Scientist: The target is a bacterial GIY-YIG nuclease family protein, possibly just one domain of it, and the binder is a nanobody.

Target: MRTCYVYILSSQTRTLYVGVTSDLSRRMAEHRAKIGSRFAAKYNVTRLVHVESFDSISEAIIREKQIKGWRRSKKLALIRMHNPRWRDLADEP

Starting nanobody: QVQLQESGGGTVQPGGSLKLSCSAAPERTSRIRSEGWFRQAPGQEREFVAGINVLVGKTYYADSVKGRFTISRDNAMNAVYLQMNSVKAEDTAVYYCAAKNNPLRIRIPEEYDYWGQGTQVTVSS

Here is the predicted structure of the unmutated complex.
Amino acid sequence: MRTCYVYILSSQTRTLYVGVTSDLSRRMAEHRAKIGSRFAAKYNVTRLVHVESFDSISEAIIREKQIKGWRRSKKLALIRMHNPRWRDLADEP
Amino acid sequence: QVQLQESGGGTVQPGGSLKLSCSAAPERTSRIRSEGWFRQAPGQEREFVAGINVLVGKTYYADSVKGRFTISRDNAMNAVYLQMNSVKAEDTAVYYCAAKNNPLRIRIPEEYDYWGQGTQVTVSS
């Protein structure tokens, strides 16, 4: 019964990456070390700007594919709804 | 609705150790993104002690407890702990467990949505 996450990363210029994982801590460390996604490494997409939690990996994968298929404006609207200031949800000084 | 219950409070000698636990009732605890410990001594405001960003496991401490207290989380049991070592008289307080769905502003008590009833810790000879 491990929680699964669908997440969105953002670069400084708001290039977006959508991912799914059962271990967000490890996955974020991989993204910041530029391992495991050539796209995220190429565009320095490391700020965690959106997270959704799921009890089922199957439902998380469906949601991840749904969000990946959206136009950029819809992805931005989703993020702005709960994180209008574009804060990094993984880090607080 | 998340319901929190602290345990492990009691009397401890100066320099001693005590471990507090906080368990969540079995409602949708997968949505909790921050957990923290706060304390309140008589006549004082509730103050931050320790917190954890549940998403990535980063921990935060008040300066007054750094090096002495450790927050940890058991993700499988949805439990959070406060290991209190080298306790001092000024650590005497009611300790509260708190949680919220926002992973940021860990140190700010007004940002927390769910609170336990508190457990008394008394440091005395």

Numbering runs sequentially along each chain. Where is the site?

Colleague: It spans target strand residues Tyr5, Val51 and Ser53, helix residues Leu24 and Ser25, and a C-terminal loop from Arg87 to Pro93. The nanobody's CDR1 meets the strands, CDR3 meets the loop, and CDR2 bridges both. All structures and binding effects here are computed, with nothing measured in the lab.

Scientist: What does N102S do?

Colleague: It is predicted to be beneficial and enters the template, our running best. Neither asparagine nor serine at this CDR3 position keeps a steady hold on the target, so contacts don't explain the gain.

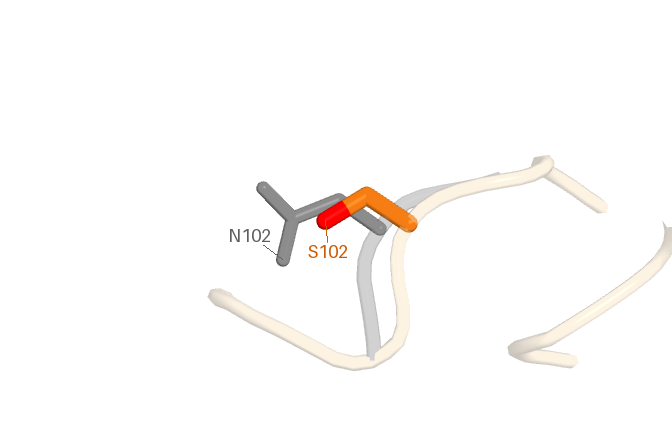
N102S is shown with the old side chain gray and the new one orange; target residues, blue in these close-ups, are too distant to appear. Throughout, dashed lines are the polar contacts of just the one model drawn; only those that persist from model to model count as bonds in the text.

Scientist: And S30Y/R33H/E111K?

Colleague: Predicted binding is improved, and all three are kept. In CDR1, Ser30 only grazes the template's partner, whereas Tyr30 lies against target Thr3, Ser53, Phe54 and Asp55, with a backbone hydrogen bond to Ser53. His33 retains arginine's hydrogen bond to Ser53 and adds packing against target Val51. Position 111 makes no lasting contact either way. Fuller packing probably helps, but no single change can take the credit.

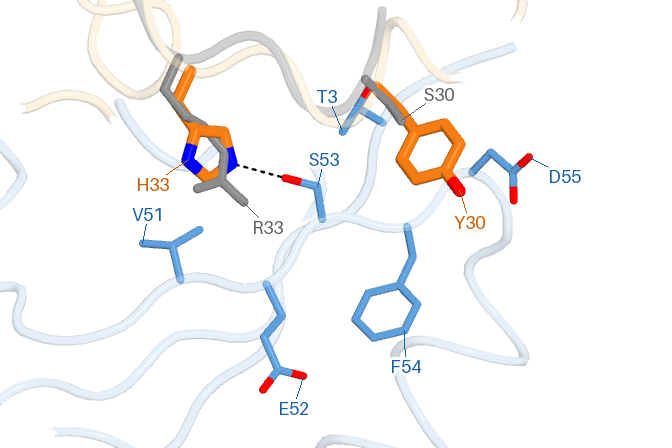
S30Y and R33H are shown with target Thr3 and Val51 through Asp55.

Scientist: How about H33N?

Colleague: It is predicted to destabilize the complex severely, leaving no reliable binding arrangement. Asparagine can hydrogen bond, but may be too short to serve target Ser53 and cover Val51 as histidine does.

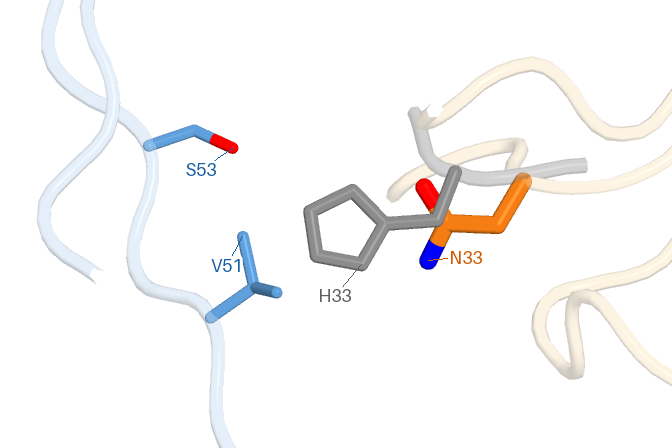
H33N is shown beside target Val51 and Ser53.

Scientist: What happens with R105G?

Colleague: The design scores above the template and replaces it. Arg105 in CDR3 sits near target Arg87, while glycine merely brushes target Glu92. Relief of charge repulsion plausibly outweighs the loss of binder Val56's backbone hydrogen bond to target Ser25.

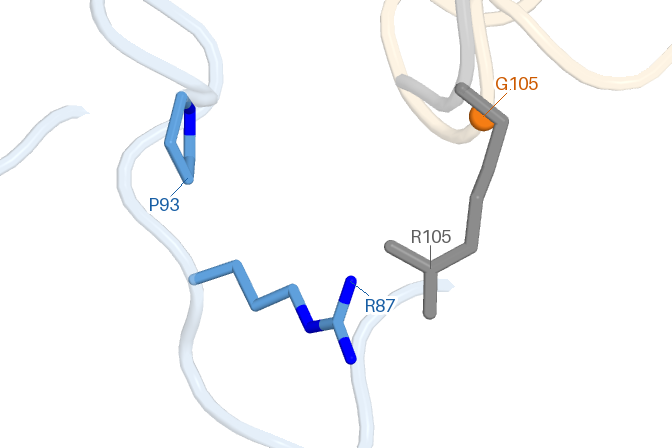
R105G is shown with target Arg87 and Pro93.

Scientist: What about L55F in CDR2?

Colleague: Predicted binding is sharply reduced. Leu55 nestles among target Tyr5, Leu24 and Val51, and with phenylalanine the docking becomes uncertain. The ring is hydrophobic too, but perhaps the wrong shape for this patch.

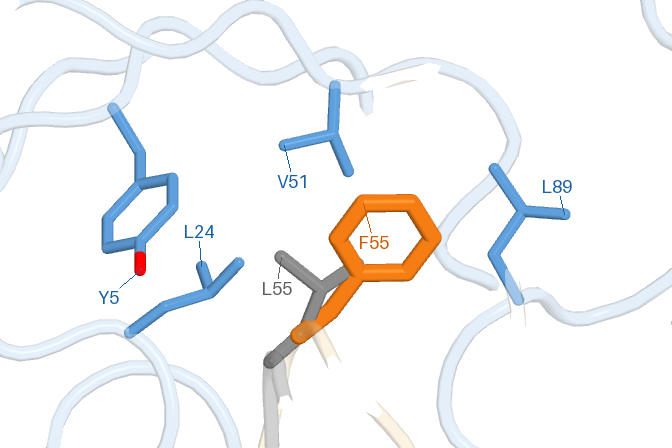
L55F is shown with target Tyr5, Leu24, Val51 and Leu89.

Scientist: And L104V in CDR3?

Colleague: It is predicted to diminish binding. Leu104 rests against target Arg87, Leu89 and Glu92, but the shorter valine reaches only Arg87. Binder Tyr60 also loses its packing against Glu92, and regaining the bond between binder Val56 and target Ser25 apparently doesn't compensate.

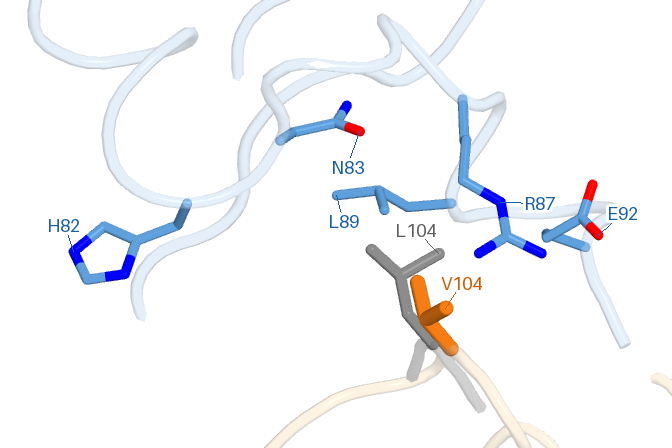
L104V is shown with target His82, Asn83, Arg87, Leu89 and Glu92.

Scientist: How does L55I/V56A/Y60S fare?

Colleague: It scores far below the template, with no dependable placement. Isoleucine reshapes the side chain in the hydrophobic patch, alanine trims the one touching target Ala90, and serine removes the ring lying against target Glu92 and Pro93. Any of these could be responsible.

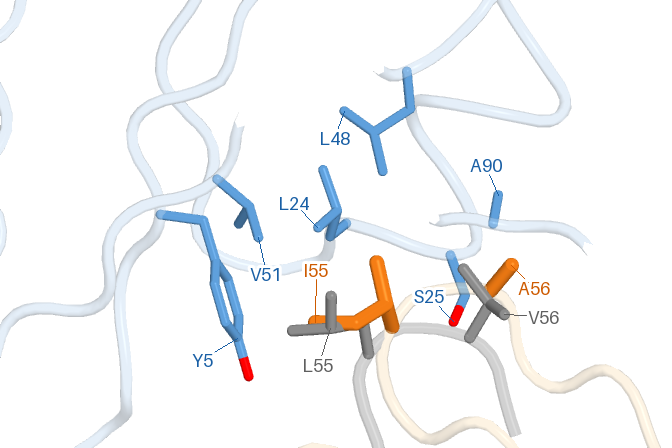
L55I and V56A are shown with target Tyr5, Leu24, Ser25, Val51 and Ala90.

Scientist: What does R31K do?

Colleague: It is predicted to be neutral, so the template stays. Both residues are positive and only skim target Ser53 from CDR1, so little seems to be at stake.

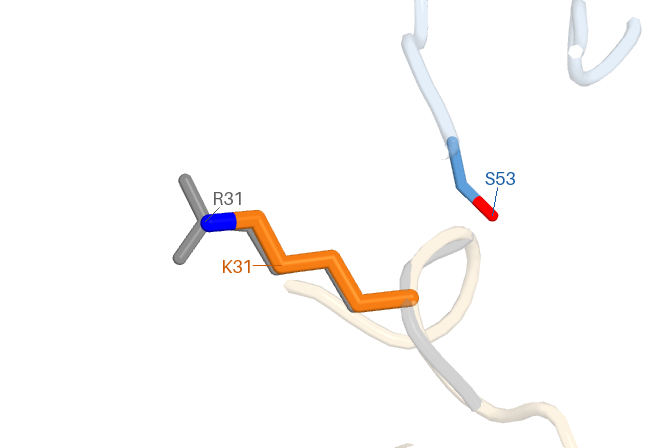
R31K is shown beside target Ser53.

Scientist: And L55H?

Colleague: That is predicted to be strongly deleterious, and the nanobody finds no convincing position. A flat, polar ring is probably a poor substitute for leucine against target Tyr5, Leu24 and Val51.

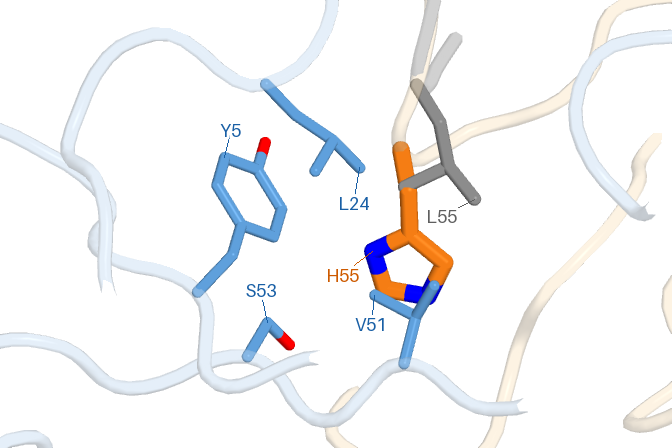
L55H is shown with target Tyr5, Leu24, Val51 and Ser53.

Scientist: What about Y30R?

Colleague: Predicted binding is greatly reduced. Arginine keeps the backbone bond to target Ser53 and forms a salt bridge with target Asp55, but gives up packing against Thr3, Ser53 and Phe54. Binder His33 also loses touch with target Val51. Broad coverage seems worth more here than a charge pair.

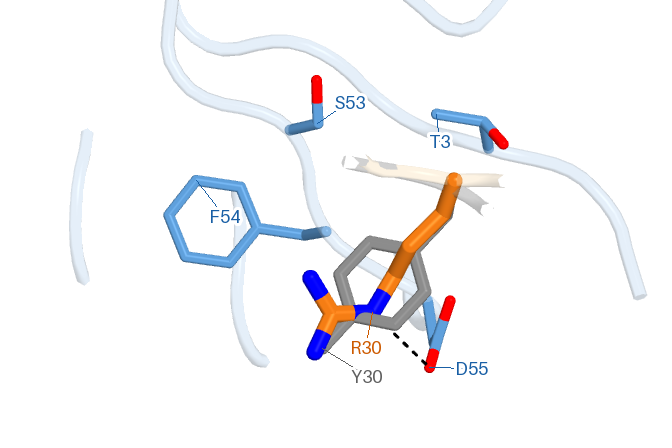
Y30R is shown with target Thr3, Ser53, Phe54 and Asp55.

Scientist: How about L55N/Y60I/R107L?

Colleague: The combination is predicted to destabilize the complex greatly, and its geometry is unresolved. Asparagine brings a polar amide to the hydrophobic patch, and isoleucine lacks tyrosine's means of hydrogen bonding to the target's Glu92 backbone. Arg107 only brushes target Pro93, making it a less likely cause, though the effects can't be separated.

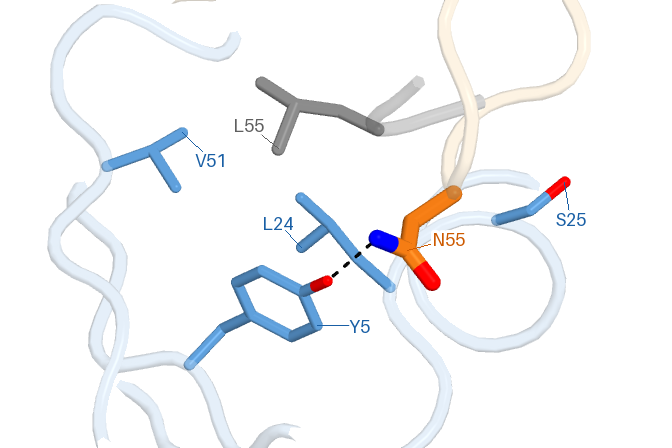
L55N is shown with target Tyr5, Leu24, Ser25 and Val51.

Scientist: And H33W/V56N/L104Y?

Colleague: This design falls far below the template in predicted binding, without a trustworthy docking. Larger rings may crowd target Val51 and Leu89, while asparagine replaces a nonpolar contact with target Ala90. Which matters most is unclear.

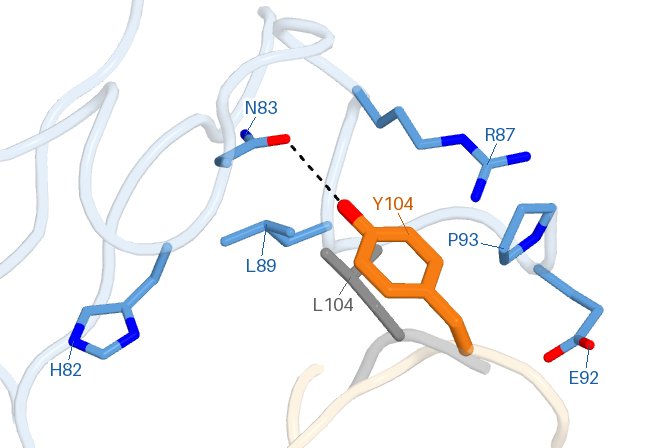
L104Y is shown with target His82, Asn83, Arg87, Leu89, Glu92 and Pro93.

Scientist: What comes of Y30T/K58N/Y60F?

Colleague: It is predicted to diminish binding drastically, with no settled arrangement. The changes remove Tyr30's broad ring, the charge Lys58 pairs with target Asp91, and the Tyr60 hydroxyl that can bond to the target's Glu92 backbone. Each loss could contribute.

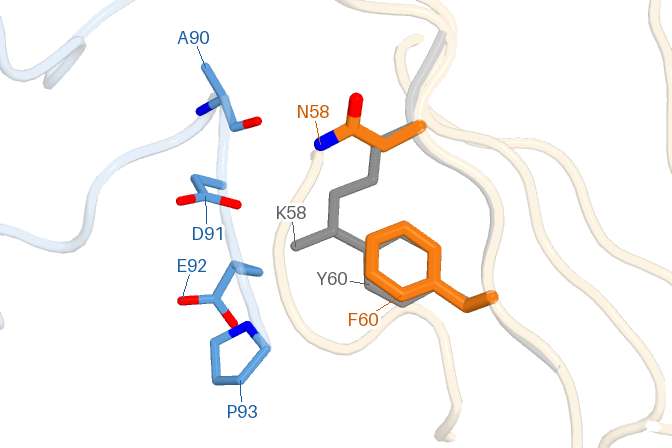
Y60F and K58N are laid onto the template's pose beside target Ala90 through Pro93.

Scientist: And Y60R?

Colleague: Predicted binding is essentially unchanged, and the template keeps tyrosine. Arginine preserves the hydrogen bond to the target's Glu92 backbone and the contact with Pro93. It trades packing against Glu92 for a salt bridge with target Asp91, apparently an even exchange.

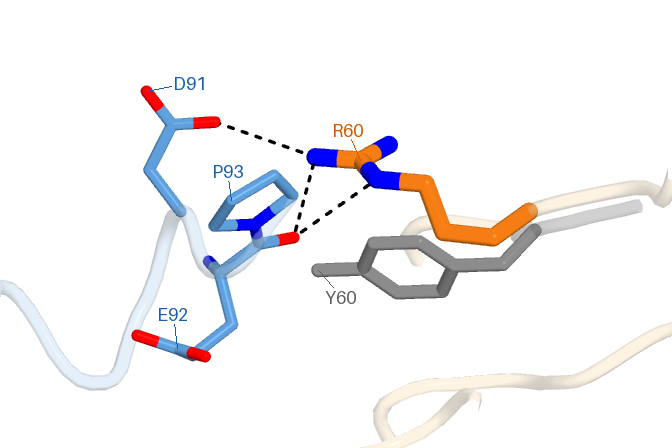
Y60R is shown with target Asp91, Glu92 and Pro93.

Scientist: What does L104F do?

Colleague: It scores well below the template, a large drop. Phenylalanine touches target Arg87, Leu89 and Glu92 just as leucine does, so the contacts don't explain it. Together with the valine result, it suggests a need for leucine's particular size and shape.

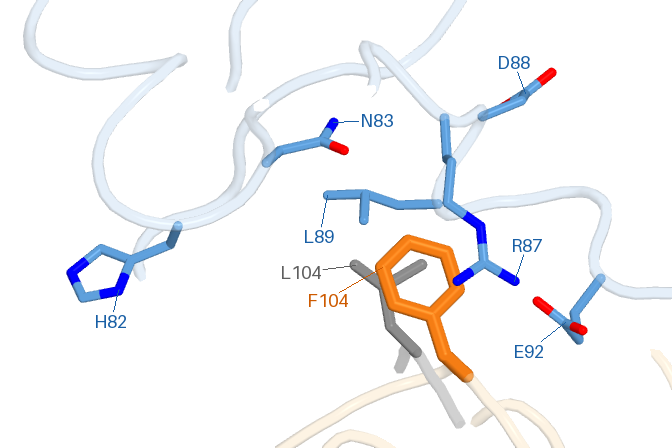
L104F is shown with target His82, Asn83, Arg87, Asp88, Leu89 and Glu92.

Scientist: How about V56G/K58F/L104G?

Colleague: The set is predicted to be highly deleterious, and the binding mode is uncertain. The glycines strip away side chains that meet target Ala90, Arg87, Leu89 and Glu92, and phenylalanine cannot form a salt bridge with target Asp91. Their combined loss probably loosens the grip on this loop.

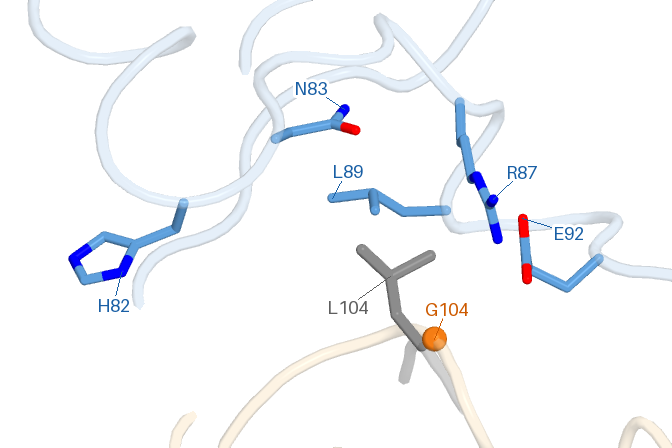
L104G is laid onto the template's pose near target His82, Asn83, Arg87, Leu89 and Glu92.

Scientist: And P103I?

Colleague: Predicted binding is heavily reduced, with no credible placement. Pro103 leans on target Leu89. Isoleucine is also nonpolar, so what it lacks may be proline's compact ring and restraint of the CDR3 backbone.

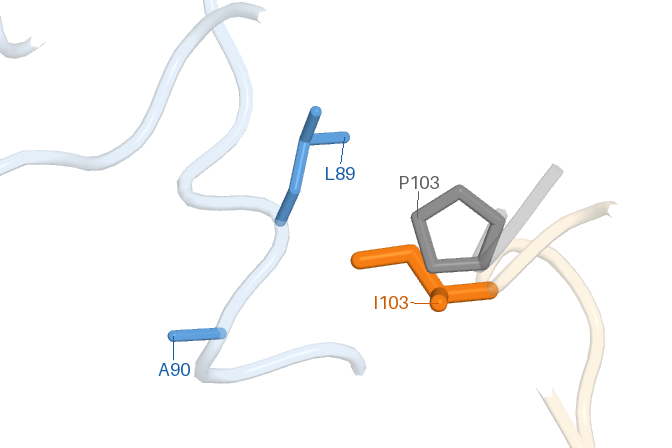
P103I is shown with target Leu89 and Ala90.

Scientist: What about L55I/P103R/L104Y?

Colleague: It is predicted to destabilize the complex markedly, leaving the docking in doubt. It alters the leucine against target Tyr5, Leu24 and Val51, along with both CDR3 residues against target Leu89. Arginine might also repel target Arg87, but no change is isolated here.

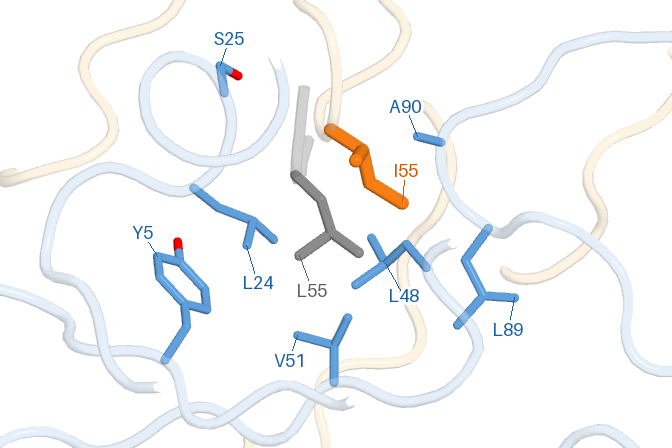
L55I is shown with target Tyr5, Leu24, Ser25, Val51, Leu89 and Ala90.

Scientist: Which design is best overall?

Colleague: The one carrying S30Y/R33H/N102S/R105G/E111K. Its predicted binding is far better than the starting nanobody's, though confidence in the modelled interface is only moderate.

Final nanobody: QVQLQESGGGTVQPGGSLKLSCSAAPERTYRIHSEGWFRQAPGQEREFVAGINVLVGKTYYADSVKGRFTISRDNAMNAVYLQMNSVKAEDTAVYYCAAKNSPLGIRIPEKYDYWGQGTQVTVSS

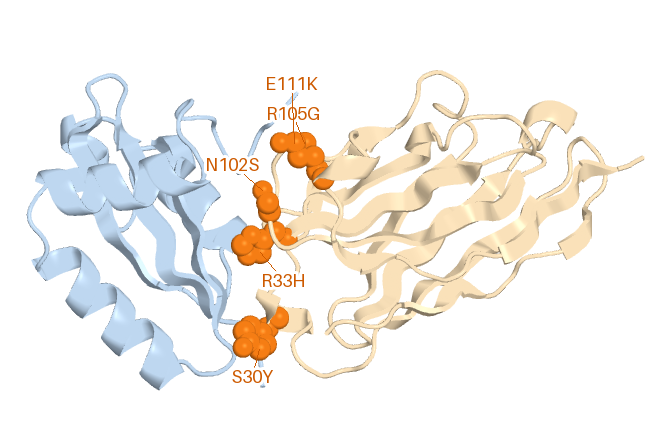
The final complex is shown with the target pale blue, the binder pale orange and the changed side chains as orange spheres.

Scientist: So what does this target want from a binder?

Colleague: Around the target's strands, the predictions favor a broad tyrosine at binder position 30, histidine at 33 to meet Val51 and Ser53, and leucine at 55 against Tyr5, Leu24 and Val51. Along the target's loop, they favor binder Pro103 and Leu104 against Leu89, and tyrosine or arginine at 60 to bond to the Glu92 backbone. Binder Asn53 bonds to the Leu89 backbone, Val56 covers Ala90 and Lys58 pairs with Asp91, though none is varied alone.

The predictions argue against arginine at binder position 105, near target Arg87, and against rings in place of Leu55 or Leu104. They also disfavor shortening the side chains at 33 or 104, replacing Pro103, or trading Tyr30's packing for a salt bridge.